The target is the ADF-H domain of twinfilin from Drosophila melanogaster.

Target sequence: EQLAKVFGKAKNGKFRVIKVSIENEQLSCGATAETKKDWERDYDKLIGPLLEKDVPCYILYRLDAKIPLGYSWLLISWTPDTASIRQKMVYASTKATLKTEFGSAYITEELHATTLDECTLEGYR

Starting nanobody, numbered sequentially along the chain: QLQLVESGGGLVQAGGSMRLSCAASRNIVFYTLGWHRQAPGKQRELVAKIRGGDADYADSVKGRFTISRDNTKNTVYLQMNSLKVEDTAVYYCAAATYGDDDDYWGQGTQVTVSS

Backbone model:
């Protein structure tokens, strides 16, 4: 499914979390999950399965805090130290494009993580 | 989706030691892992739990049991020392996310402590 359609559905409440990867030098939707409970209870359960130990990705995660546009979102930049230098550079340089395509005003929180502990709810706090 | 498999149980004499293992099918970093037990005729009770580096124990096992985890092997352990006949039970591995609900359970392993 095209990334723009996934982002539109997410902003309308369809998805709690979006995994975004870079494939063939383009942003691609890698996975989605729907809301199950509140953002705190969904966090570890929905984010954990999406992270691959040695493979970078972005996670867009919907918080329940309201903003004029709808709900606020967390962007996690998952860049494990074991990823290749090229992957690290590509994900670092592409983050601005992702924020623009999703809508920078929706992203009120950011997290850069190199270890899985940083990506947990406790690590985020 | 997360699968938990216990091993290491069996028969041991009182005063002895035993280590239980629980292998998880995927990374365990995002979970609170724990051991529960159910003795004949009793309700299942929490024995120990661990999240990150923080472990908590039931009063009846403090100082005798140690829970630990190896995130690289997706495995959680229960080291049981100074075993008593009262420790006889089926031991279950469990995993929970935020909110303390135990979402996933293993099938259990029998521990029998003989006098």
């Amino acid at each position: 499914e095209q990334l723009a359609k996934v982002f539109g559905k997410a902003k309308n409440g369809k998805f709690r979390v979006i995994k975004v990867s870079i494939e063939n030098e383009q942003l691609s939707c890698g996975a989605t999950a729907e809301t199950k409970k509140d953002w705190e209870r969904d966090y570890d359960k929905l984010i954990g399965p999406l992270l691959e130990k040695d493979v970078p990705c972005y996670i867009l995660y919907r918080l329940d805090a309201k903003i004029p546009l709808g709900y606020s979102w967390l962007l996690i930049s998952w860049t494990p130290d074991t990823a290749s230098i090229r992957q690290k550079m590509v994900y670092a340089s592409t983050k601005a494009t992702l924020k623009t395509e999703f809508g920078s005003a929706y992203i009120t929180e950011e997290l850069h993580a190199t270890t899985l502990d940083e990506c947990t709810l406790e690590g985020y706090r | 989706q997360l699968q938990l498999v216990e091993s290491g149980g069996g028969l041991v004499q009182a005063g002895g030691s035993m280590r239980l293992s629980c292998a998880a099918s995927r990374n365990i970093v995002f979970y609170t892992l724990g051991w529960h037990r159910q003795a004949p005729g009793k309700q299942r009770e929490l024995v120990a739990k661990i999240r990150g580096g923080d472990a908590d124990y039931a009063d009846s096992v403090k100082g005798r049991f140690t829970i630990s985890r190896d995130n690289t092997k997706n495995t959680v352990y229960l080291q049981m020392n100074s075993l008593k006949v009262e420790d006889t039970a089926v031991y279950y591995c469990a995993a929970a996310t935020y909110g303390d609900d135990d979402d996933y359970w293993g099938q259990g392993t029998q521990v029998t402590v003989s006098s």

Every structure and binding outcome here is computed, and none is measured.

Step 1 swaps R to K at position 51 and G to V at position 52 in CDR2, plus T to L at position 97 in CDR3. Predicted binding is essentially unchanged. Binder R51's salt bridges to target D44 and E122 give way to simple packing on E122, and L97 keeps target K45 but loses D44. New contacts, including V52 against target D117, may offset those losses. The starting design remains the incumbent.

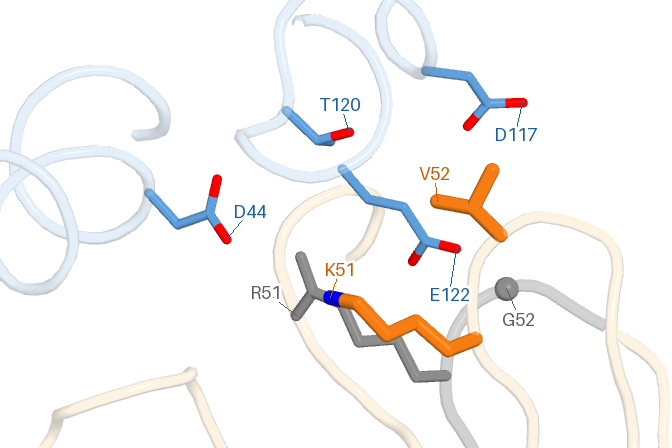
R to K at 51 and G to V at 52, with old side chains gray, new ones orange, and target D44, D117, T120 and E122 blue. Here and below, any dashes link polar atoms that lie close in one sampled model; the description keeps to bonds found in a majority of the models.

Step 2, F to R at position 30 in CDR1, is predicted to impair binding. Binder F30 lies against target D44, G48, L51, C119 and T120, whereas the arginine variant cannot be placed reliably. This largely uncharged patch probably suits a flat, nonpolar ring better than a flexible, charged chain.

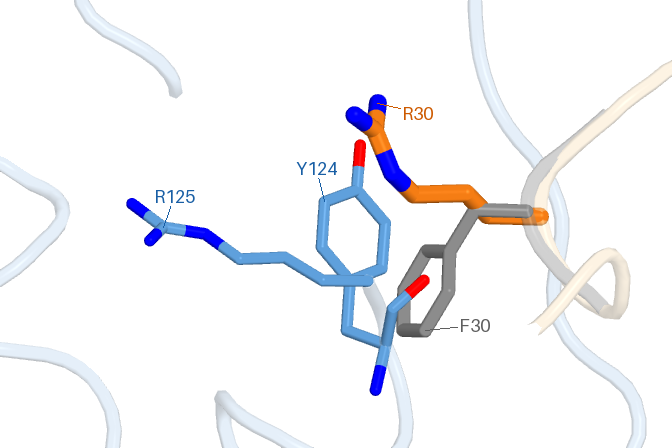
F to R at 30, with the old binder overlaid on the new pose, and target Y124 and R125.

Step 3 changes D to Q at position 103 in CDR3 and is predicted to be harmless, with no gain. The neutral amide gives up the salt bridge to target K45, and binder R51 also loses its bridge to target D44. Neither pairing seems essential, and the incumbent stays.

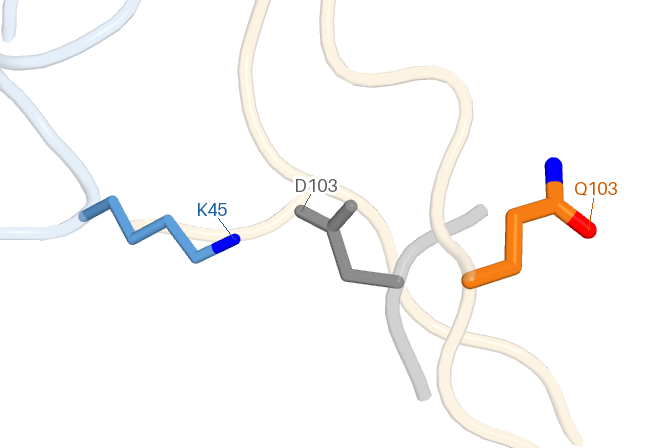
D to Q at 103, with target K45.

In step 4, Y to H at position 98 in CDR3 leaves predicted binding about level. The tyrosine spans target E40, R41 and L121, while the smaller ring keeps only L121. New hydrogen bonds from binder R26 and N27 to the target backbone at P49 and G48 may compensate. The swap is not kept.

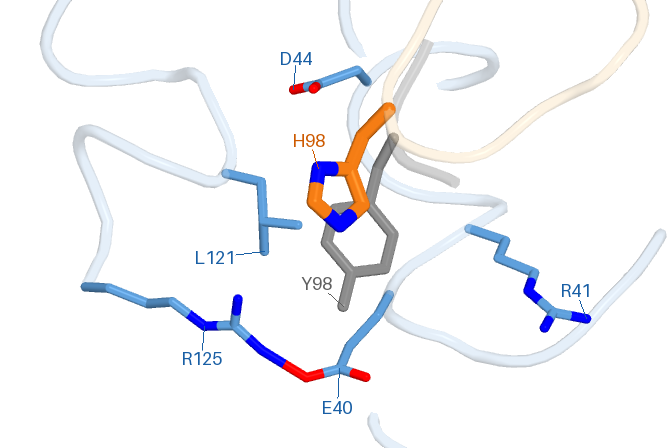
Y to H at 98, with target E40, R41, D44, L121 and R125.

Step 5 tries Y to L at position 98, which is predicted to be neutral. Leucine holds the other part of the tyrosine's footprint, target E40 and R41, and binder D102 gains a salt bridge to target K45. An aromatic ring appears optional here, though the incumbent retains it.

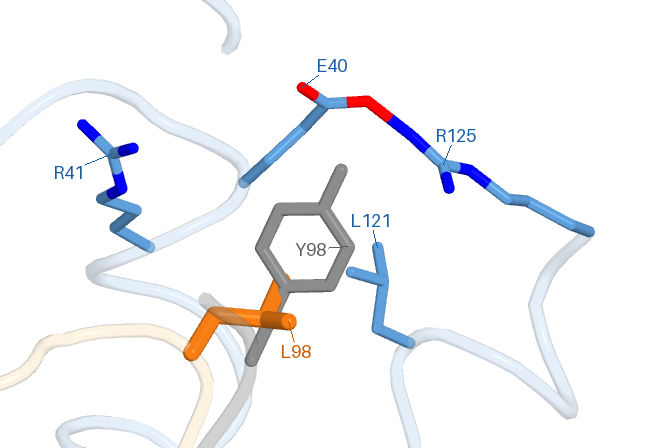
Y to L at 98, with target E40, R41, L121 and R125.

Step 6 combines F to M at position 30, R to K at position 51 and D to W at position 103. The result is a poorer predicted binder. The old residues supplied ring packing and salt bridges, and the new model is too uncertain to show what replaces them. Losing binder F30 is a plausible cause, but the three swaps cannot be separated.

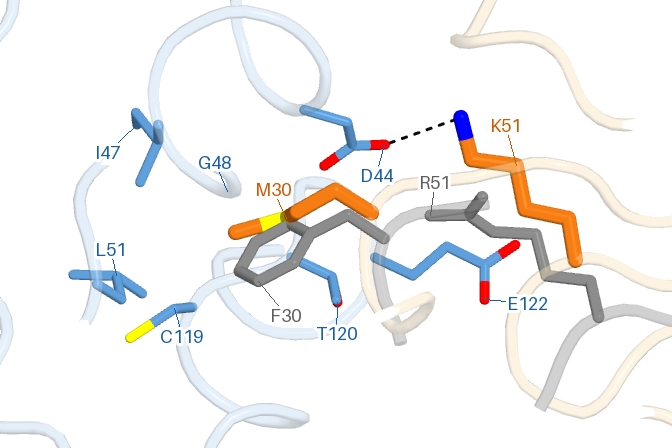
F to M at 30 and R to K at 51, with target D44, I47, G48, L51, C119, T120 and E122.

Step 7 alters CDR3 with A to R at position 96, T to Y at position 97 and Y to L at position 98, a set predicted to be harmful. In the incumbent, A96 has no stable partner and T97 rests on target D44 and K45. The variant finds no dependable placement. Since L98 is tolerated alone, the added bulk or charge beside it may be responsible.

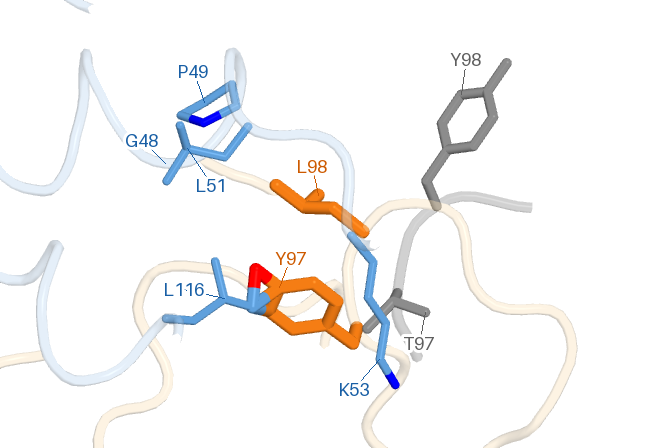
Y to L at 98 and T to Y at 97, with the old binder overlaid on the new pose, and target G48, P49, L51, K53 and L116.

Step 8, D to I at position 103, is predicted to improve binding slightly. Isoleucine drops the salt bridge to target K45 and makes no lasting contact of its own. Glutamine loses the same bridge without benefit, so the contacts do not explain the gain. The I103 design becomes the incumbent.

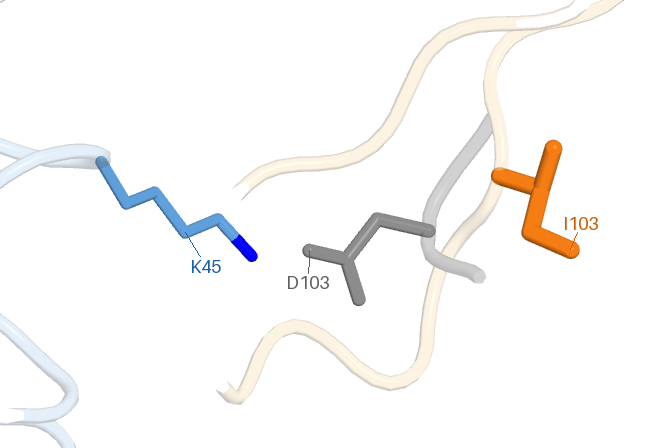
D to I at 103, with target K45.

Step 9 swaps F to I at position 30 and gives a far poorer predicted binder. The incumbent's ring covers target D44, I47, G48, L51, C119 and T120, but with isoleucine no convincing complex emerges. Hydrophobicity alone seems insufficient, perhaps because a short, branched chain cannot cover the same surface.

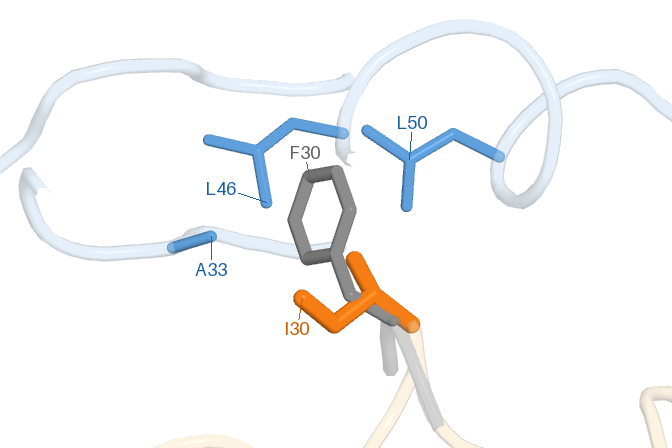
F to I at 30, with the old binder overlaid on the new pose, and target A33, L46 and L50.

In step 10, Y to E at position 98 is predicted to impair binding. Glutamate loses target E40 and only grazes R41 and L121. Histidine and leucine also shrink this footprint without a penalty, so the likelier problem is a negative charge near the target's acidic E40 and D44.

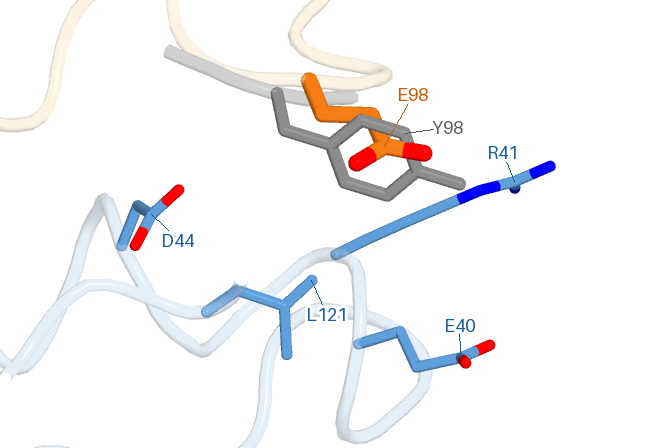
Y to E at 98, with target E40, R41, D44 and L121.

Step 11 brings together V to F at position 29, Y to L at position 98 and D to E at position 101. The combination is predicted to be very harmful. Beforehand, V29 in CDR1 sits against target L116 and D117, and D101 just brushes target K37. Afterward, the binder's placement is unresolved. Crowding by the larger F29 is possible, though that swap is not isolated.

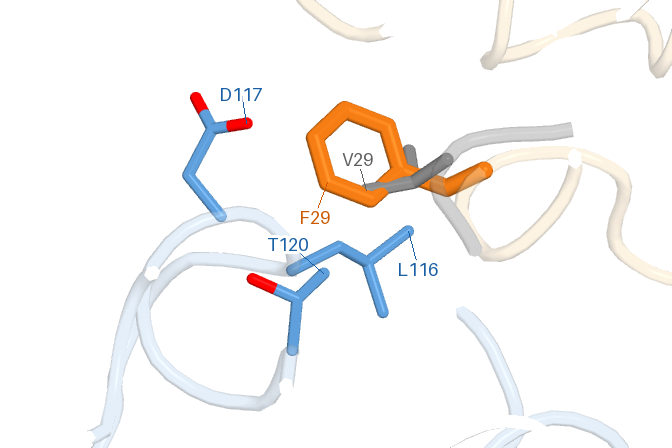
V to F at 29, with target L116, D117 and T120.

Step 12 reverses a charge, R to E at position 51, and yields a poorer predicted binder. The salt bridge to target D44 disappears, while binder T97 and Y98 lose their packing on target D44 and L121, respectively. Because that bridge is lost harmlessly in other variants, repulsion from target D44 and E122 is the more plausible explanation.

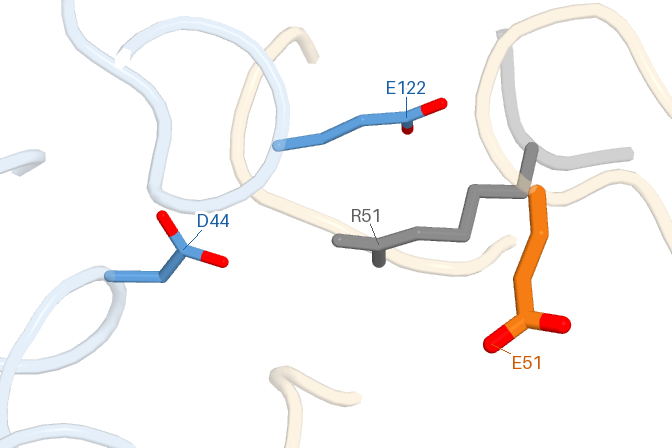
R to E at 51, with target D44 and E122.

Step 13, N to W at position 27 in CDR1, is predicted to improve binding greatly. Asparagine touches only target L116. Tryptophan keeps that contact, lies against target K53 and hydrogen-bonds to the backbone of target L51. Its broad ring probably suits the leucine and the lysine's hydrocarbon stem. Elsewhere, binder R26 reaches target P49, V29 reaches target T120, and the G99 backbone hydrogen-bonds to target R41. W27 joins I103 in the incumbent.

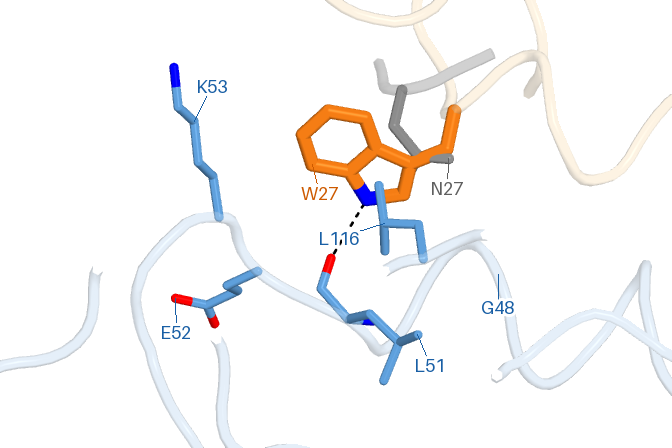
N to W at 27, with target G48, L51, E52, K53 and L116.

Step 14 changes V to L at position 29, which is predicted to be harmful. Leucine keeps target L116 but trades T120 for D117. CDR3 gains some contacts while losing others: T97 with target D44, G99 with target R41, and D100's salt bridge with target K45. The longer side chain may nudge the whole binder out of register.

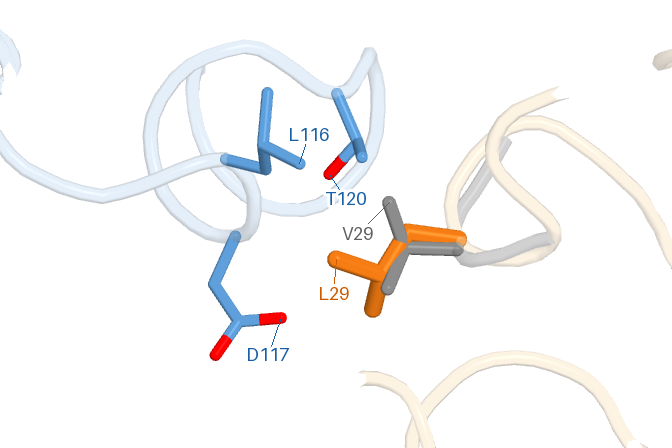
V to L at 29, with target L116, D117 and T120.

Step 15 swaps R to L at position 26, T to V at position 97 and Y to R at position 98, producing a better predicted binder. L26 still meets target P49 and V97 still meets target D44 and K45, now with nonpolar side chains. R98 trades target E40 for R41 and keeps L121, although it sits near the like charge of target R125. Binder G99 moves its backbone hydrogen bond to target K37, and D100 adds packing on target K45. No single swap can take the credit, and all three are carried forward.

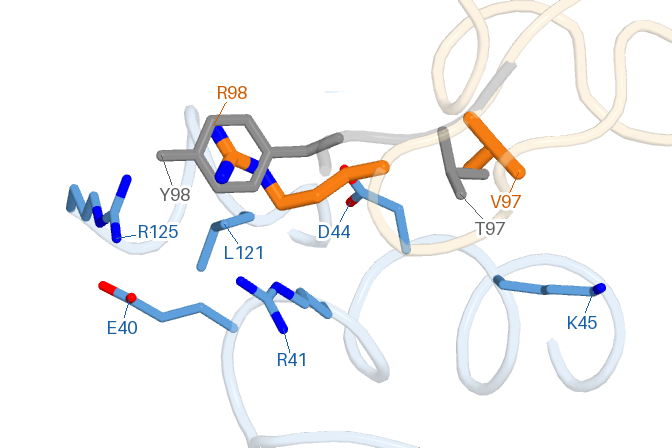
Y to R at 98 and T to V at 97, with target E40, R41, D44, K45, L121 and R125.

In step 16, W to F at position 27 makes little difference to predicted binding. Phenylalanine keeps target K53 and L116 and replaces the hydrogen bond to L51 with packing. Binder L26 and R51 lose their contacts with target P49 and D44 at no evident cost. Aromatic packing therefore seems to matter more at 27 than the hydrogen bond. The incumbent keeps W27.

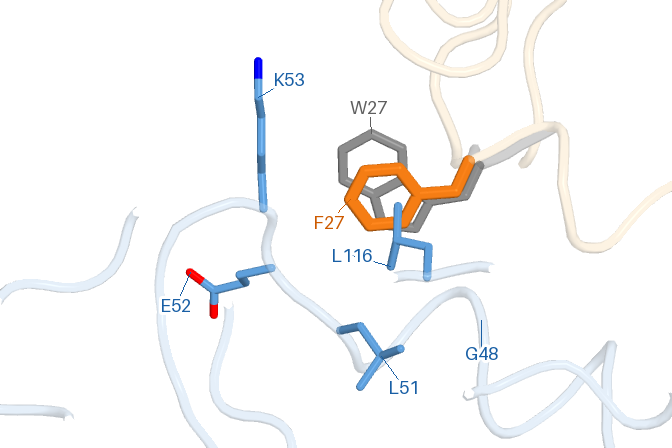
W to F at 27, with target G48, L51, E52, K53 and L116.

The best design overall comes from step 15 and carries L26, W27, V97, R98 and I103. It is a far better predicted binder than the start, with moderate confidence in its modelled interface.

Final sequence: QLQLVESGGGLVQAGGSMRLSCAASLWIVFYTLGWHRQAPGKQRELVAKIRGGDADYADSVKGRFTISRDNTKNTVYLQMNSLKVEDTAVYYCAAAVRGDDDIYWGQGTQVTVSS

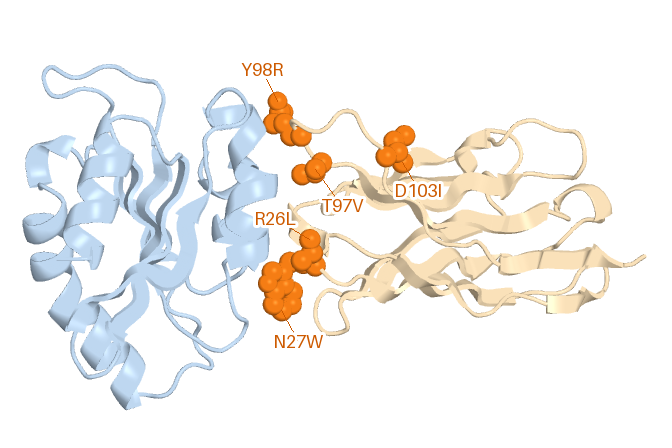
The whole final complex, with the target pale blue, the binder pale orange and side chains that differ from the start as orange spheres.

For this target, the predictions favor two aromatic anchors in the binder's CDR1: W or F at 27 against target L51, K53 and L116, and F at 30 over the patch around target G48, L51 and C119. Between them, they favor a compact valine at 29. Arginine or isoleucine at 30 and larger residues at 29 fare poorly.

The binder's CDR2 and CDR3 meet a more charged surface. The predictions favor keeping a positive residue at 51 near target D44, and a small T or V at 97 against target D44 and K45, although L is tolerated in one combination. Position 98 accepts Y, H or L, and R alongside other swaps. Binder D100 and Y104 engage target K45 in the final model, and position 103 needs no salt bridge to it. The charge to avoid is a negative one at binder position 51 or 98, where it faces the target's own acidic residues.